The binder, a nanobody, covered a patch of strands and adjoining loops on a DUF5666 domain-containing protein from Nitrospirota. This surface mixed aromatic and aliphatic side chains with charged ones, including several lysines.

Target sequence: MAKNGLRFTTTGLFLLTVLWLCSMASAKDQEPFHVLGTVTSIDAKHIEVKTAKGSVVSLLLTKQVKYKNKGNPKSLDPPAVGDRVIIEASKDEKNKKVIATVVHYSAMRNAPPSR

Starting nanobody: QVQLVESGGGLVQAGGSLRLSCAASGFIDSIDWMGWYRQAPGKQRELVAAIDSDGDTFYADFVEGRFTISRGNAKNTVYLQMNSLSVEDTAVYYCATNTISASGDVYQYWGQGTQVTVSS

Backbone model:
Amino acid sequence: MAKNGLRFTTTGLFLLTVLWLCSMASAKDQEPFHVLGTVTSIDAKHIEVKTAKGSVVSLLLTKQVKYKNKGNPKSLDPPAVGDRVIIEASKDEKNKKVIATVVHYSAMRNAPPSR
Amino acid sequence: QVQLVESGGGLVQAGGSLRLSCAASGFIDSIDWMGWYRQAPGKQRELVAAIDSDGDTFYADFVEGRFTISRGNAKNTVYLQMNSLSVEDTAVYYCATNTISASGDVYQYWGQGTQVTVSS
Repeated sequence: MAKNGLRFTTTGLFLLTVLWLCSMASAKDQEPFHVLGTVTSIDAKHIEVKTAKGSVVSLLLTKQVKYKNKGNPKSLDPPAVGDRVIIEASKDEKNKKVIATVVHYSAMRNAPPSR
Repeated sequence: QVQLVESGGGLVQAGGSLRLSCAASGFIDSIDWMGWYRQAPGKQRELVAAIDSDGDTFYADFVEGRFTISRGNAKNTVYLQMNSLSVEDTAVYYCATNTISASGDVYQYWGQGTQVTVSS
């Protein structure tokens, strides 16, 4: 009884903890990561960023995205092409999509972007 | 495929300094940037500082000029010089990096972390 109860309870709890670990693995997708670079294009649904390595990373923009301009913290405006950005993102491993959650930038009034 | 090894953590008095080091190994040619995150108990992991392969840097607002990220002579090493430390800087500090494949896929790698404890 005790071994069967422990084995059954442990197996049942292990399956539930595996489901919680899978949820924590999905919650591992909640751990922040960042994309650094320069905006090459932006529209209502996507922002594209050229990295220092020269690759372009495309990130999805949702209605929940937040824009933070260090030069004007009260502004809700998105960055412009040529702005340097640091984007807090999440990654959907199944769909290989990168979703922007917070876009940090400083407005660059007189500096042309580097391609 | 990338391995990150941190060192330099420890116990320090408030107002003191520590220098963290991180060395990357493995398939490092695709590393886009290296940086530091920290996580205090009960808090979410947060970016502290980053440096990309062009040498451009980022610092979180809470750094307030107290920390400096730099690259070593070997391109696979970064340092975080932490000055004017306060109790609020107590956390596990993680080295982290992104790699970007030719197809644009982003992969993130983490070290095991190094404890920084600041006593008052």

All structures and outcomes described here were computed, not measured. Each candidate was built on and compared with the template, the best design up to that point.

## Candidate 1: I100V

Predicted binding with I100V improved. The shorter CDR3 side chain still lay against target T51 and now also met S55. Binder D32 gained a hydrogen bond to the backbone of target A52, and the backbone of binder S101 gained one to target S55. Losing one carbon may have let the loop settle closer. V100 entered the template.

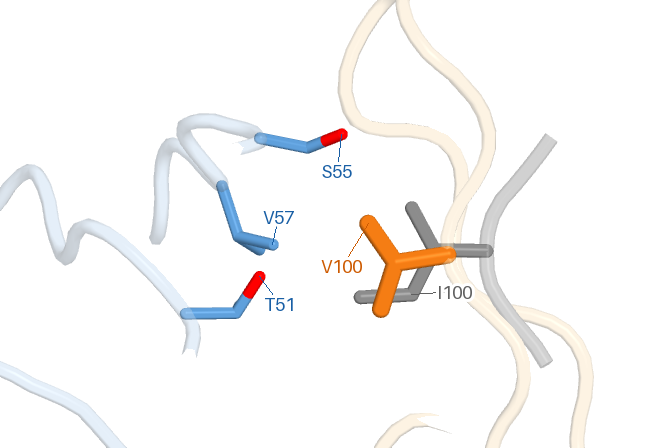
I100V beside target T51, S55 and V57, with the old side chain gray, the new one orange and target residues blue. Here and below, any dashes link polar atoms that lie close in one sampled model; a bond that most other predictions lack is treated as absent in the text.

## Candidate 2: G104F

With G104F, the complex was expected to form less readily. The CDR3 glycine had only grazed target S55, V56 and V57. Phenylalanine rested on V56, but binder V100 lost target T51 and binder S101 lost its hydrogen bond, apparently a poor exchange.

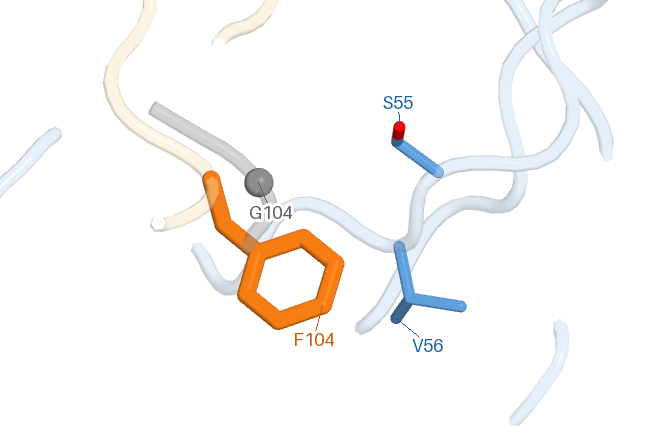
G104F beside target S55 and V56.

## Candidate 3: V100W and G104Y

Calculations indicated that V100W with G104Y disfavored complex formation. Tryptophan left target T51 and S55 for the hydrophobic F33, V35, V57 and V98, while tyrosine reached target K96. However, binder D32 lost its hold on target K53, and binder S101 its bond to target S55. The added bulk may have displaced these polar contacts.

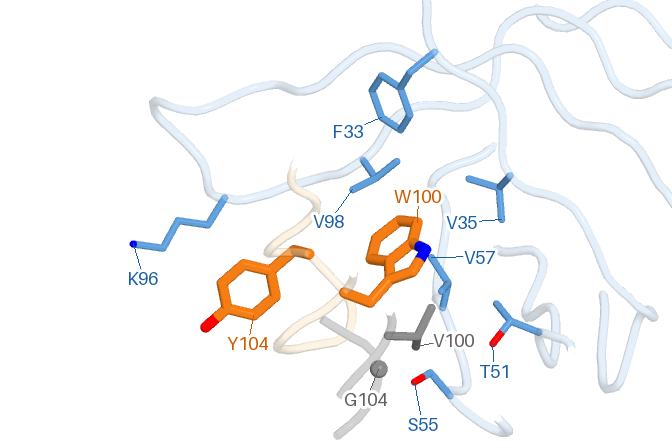
V100W and G104Y among target F33, V35, T51, S55, V57, K96 and V98.

## Candidate 4: S30W and W33V

S30W with W33V, both in CDR1, appeared to impair modelled binding. Position 30 only brushed target K53 with either side chain. At position 33, valine kept target L36 but lost the tryptophan's packing against H34, the likelier cause, although neither edit was tested alone.

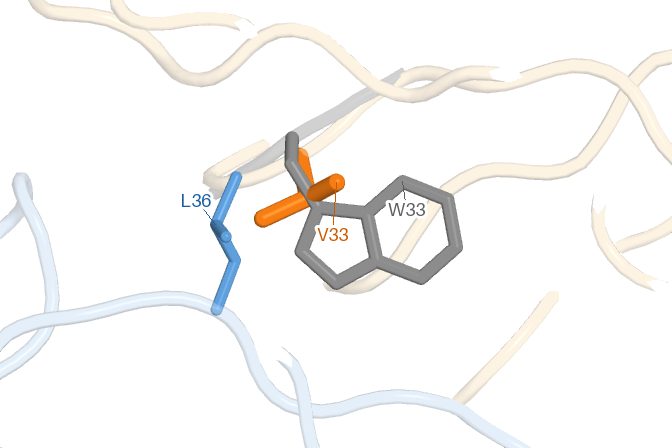
W33V beside target L36, with the old binder laid onto the new pose.

## Candidate 5: D56R and V106P

When D56R and V106P were introduced, the predicted verdict for binding was improvement. In CDR3, proline kept valine's contacts with target F33 and V57 and its backbone hydrogen bond to K91, and added V98. Its ring may also have steadied the loop. In CDR2, arginine replaced a salt bridge to target R84 with a nearby like charge, which hardly explained a gain. Both edits were carried forward.

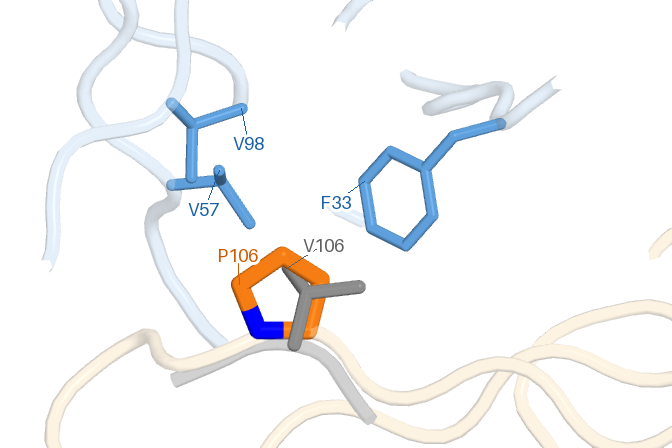
V106P beside target F33, V57 and V98.

## Candidate 6: D29N and D52N

On this prediction, D29N with D52N left binding about the same. CDR1 position 29 bonded to target K53 through its backbone with either side chain. CDR2 position 52 stayed against target A52 but lost a salt bridge to R84, suggesting that this charge was dispensable. Neither edit was kept.

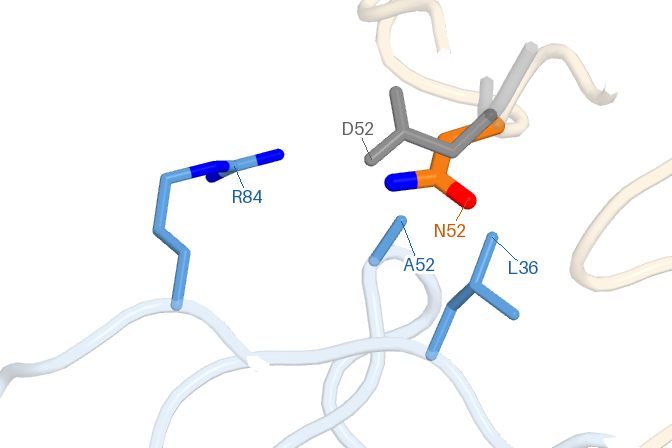
D52N beside target L36, A52 and R84.

## Candidate 7: G104L

Computed binding with G104L worsened. Glycine had skimmed target V56 and V57, and leucine merely skimmed V57, while binder D32 lost its hydrogen bond to target T51. As with phenylalanine, a side chain here may have disturbed a loop shape that glycine allowed.

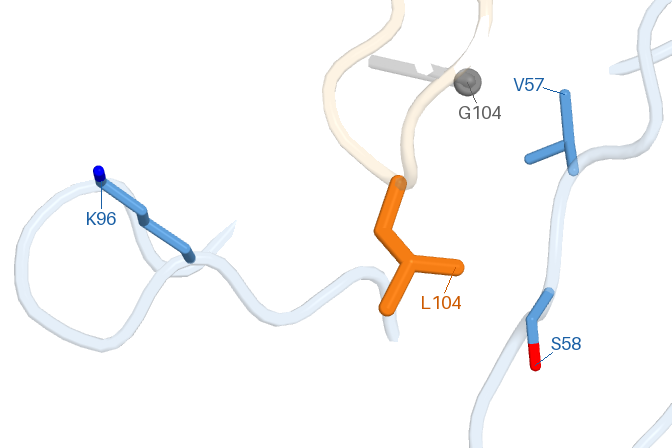
G104L near target V57, S58 and K96, with the old binder laid onto the new pose.

## Candidate 8: D32L and A50D

After D32L and A50D, the complex was predicted to form far less readily. In CDR1, D32 had hydrogen-bonded to target T51 and the backbone of A52 and K53, which a leucine side chain cannot do. In CDR2, A50D put a charge where alanine had lightly touched target L36. The candidate could not be placed reliably on the target, so both explanations remained conjecture.

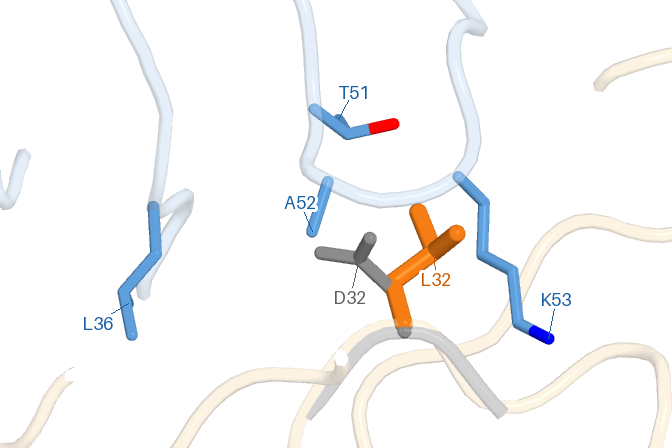
D32L near target L36, T51, A52 and K53, with the variant laid onto the earlier design's pose.

## Candidate 9: G104I and Y107E

In the calculations, G104I with Y107E disfavored complex formation. Isoleucine found no lasting contact, and glutamate, like the CDR3 tyrosine before it, only grazed target F33 and K91. Elsewhere, binder D32 lost its bond to target T51, and binder V100 and P106 lost target V57 and V98, respectively.

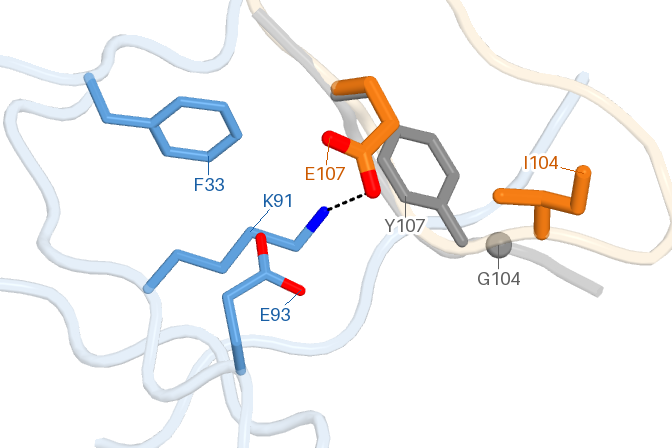
G104I and Y107E with target F33, K91 and E93, the old binder laid onto the new pose.

## Candidate 10: D32N and D52N

D32N with D52N appeared to impair predicted binding. N32 kept the hydrogen bond to target A52 and added one to the L36 backbone, but lost those to T51 and K53. N52 again gave up the bridge to target R84. Since candidate 6 had tolerated D52N, suspicion fell on D32N, which swaps an accepting oxygen for a hydrogen-bond donor.

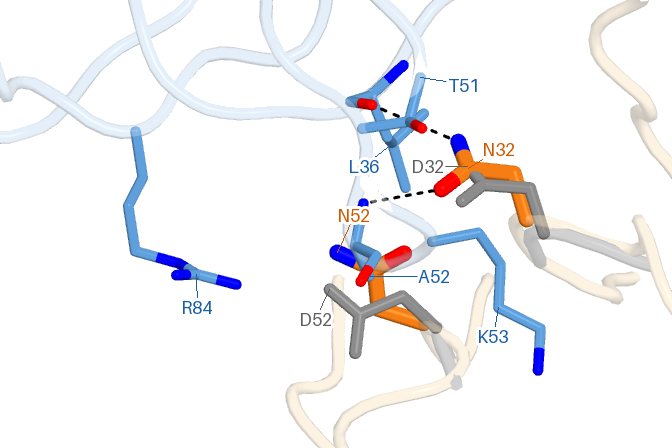
D32N and D52N among target L36, T51, A52, K53 and R84.

## Candidate 11: N98P and S101T

For N98P with S101T, the computed verdict on binding was impairment. Both CDR3 positions came away from the target, losing hydrogen bonds to its H34 backbone and to S55. Binder framework residues Y37 and R45 also lost target P32. Proline cannot donate a hydrogen bond and may have redirected the loop.

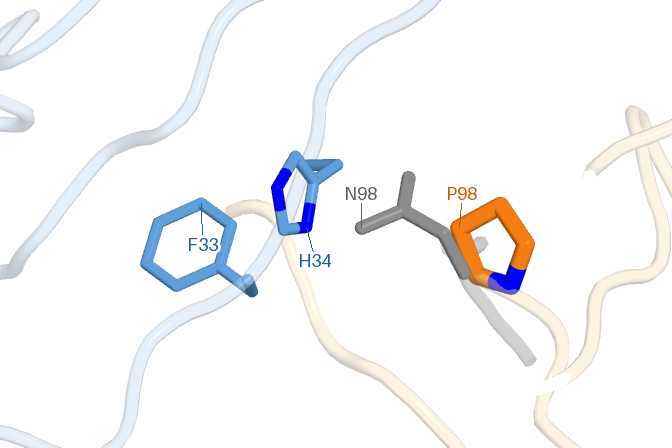
N98P beside target F33 and H34.

## Candidate 12: N98Q and S101T

N98Q with S101T was predicted to make binding stronger. Glutamine preserved the bond to the target H34 backbone, and threonine the backbone bond to target S55. Target K96 gained a salt bridge from binder D105 and a hydrogen bond from binder Y107. Because candidate 11 shared S101T, the contrast favored an amide over proline at 98, without showing which edit produced the gain. Both joined the template.

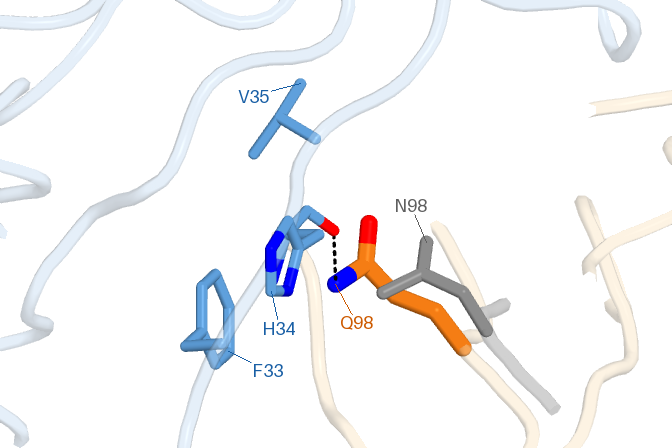
N98Q beside target F33, H34 and V35.

## Candidate 13: P106S

Modelled binding with P106S worsened. Serine retained target F33 and the backbone bond to K91 but lost V57 and V98. Binder D32, D52 and D105 also lost polar contacts. A small polar side chain seemed ill suited to this hydrophobic patch.

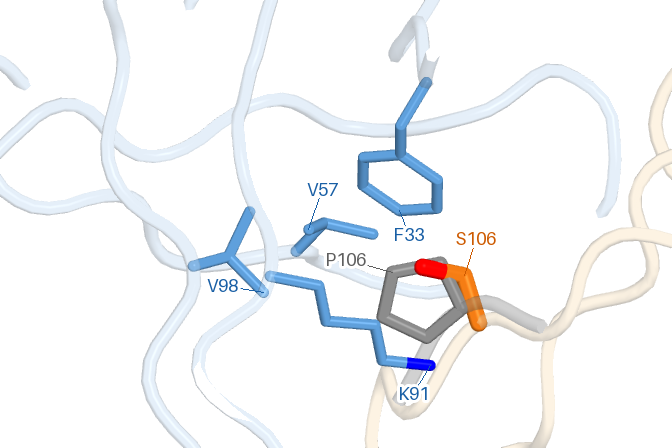
P106S beside target F33, V57, K91 and V98.

## Candidate 14: V100L and Q108R

With V100L and Q108R, the complex was expected to form far less readily. Leucine moved from target S55 to T51 and V57, and arginine, late in CDR3, added a salt bridge to target E31. Yet binder D32 lost its hydrogen bonds to target T51, A52 and K53. That loss probably outweighed the local gains, though it could not be assigned to either edit.

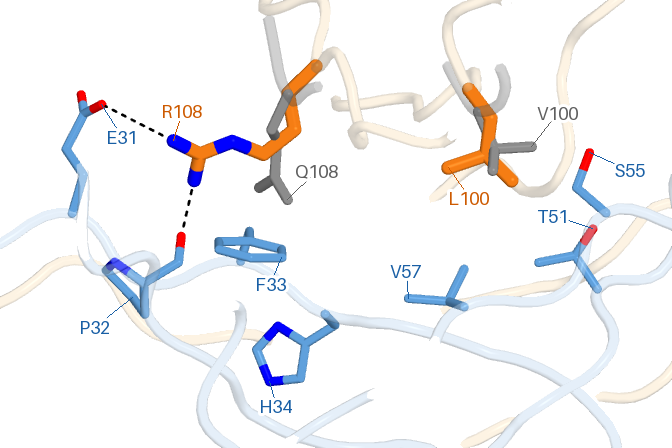
Q108R and V100L among target E31, P32, F33, H34, T51, S55 and V57.

## Candidate 15: P106V and Y107R

Calculations indicated that P106V with Y107R disfavored complex formation. Returning to valine cost the contact with target V98. Arginine lost tyrosine's hydrogen bond to target K96, and binder D105 lost its bridge to the same lysine. Both reduced packing and a positive charge near lysines could have contributed.

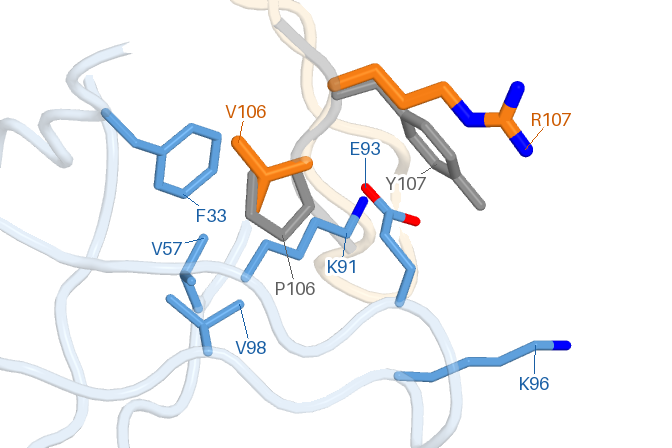
P106V and Y107R among target F33, V57, K91, E93, K96 and V98.

## Candidate 16: D32T and P106E

D32T with P106E appeared to impair computed binding. Threonine stayed against target T51 and K53 but made none of aspartate's hydrogen bonds. Glutamate gained a salt bridge to target K91 and lost V98. Meanwhile, binder D105 lost its own bridge to that lysine, and binder Y107 its bond to target K96.

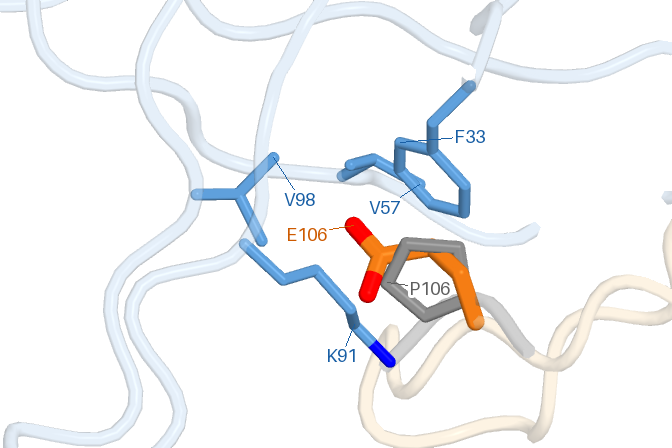
P106E beside target F33, V57, K91 and V98.

## The final template

Candidate 12 was the best design, carrying D56R, N98Q, I100V, S101T and V106P. Its predicted binding was far better than the starting nanobody's, and its interface was modelled with confidence.

Final nanobody: QVQLVESGGGLVQAGGSLRLSCAASGFIDSIDWMGWYRQAPGKQRELVAAIDSDGRTFYADFVEGRFTISRGNAKNTVYLQMNSLSVEDTAVYYCATQTVTASGDPYQYWGQGTQVTVSS

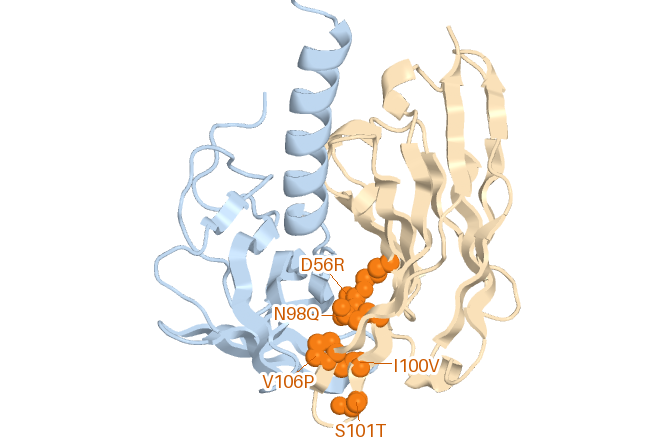
The final complex, with the target pale blue, the binder pale orange and side chains that differ from the start as orange spheres.

## What the predictions favored

The predictions favored aspartate at binder position 32, hydrogen-bonded to target T51 through K53, and tryptophan at 33 against target H34 and L36, although both were probed only in paired edits. Binder Y37, L47, F58 and D61 contributed contacts but were never varied.

In CDR3, they favored an amide at 98 reaching the target H34 backbone, compact valine at 100, glycine at 104 and proline at 106 against target F33, V57 and V98. Binder T101 bonded to target S55 through its backbone, while acidic D105 and the polar aromatic Y107 suited the target's lysines. Negative charge at binder positions 29, 52 and 56 seemed less important.

The changes to avoid, on these predictions, were bulk at 100 or 104, proline at 98, polar residues at 106, and new contacts made at the expense of binder D32's hydrogen bonds.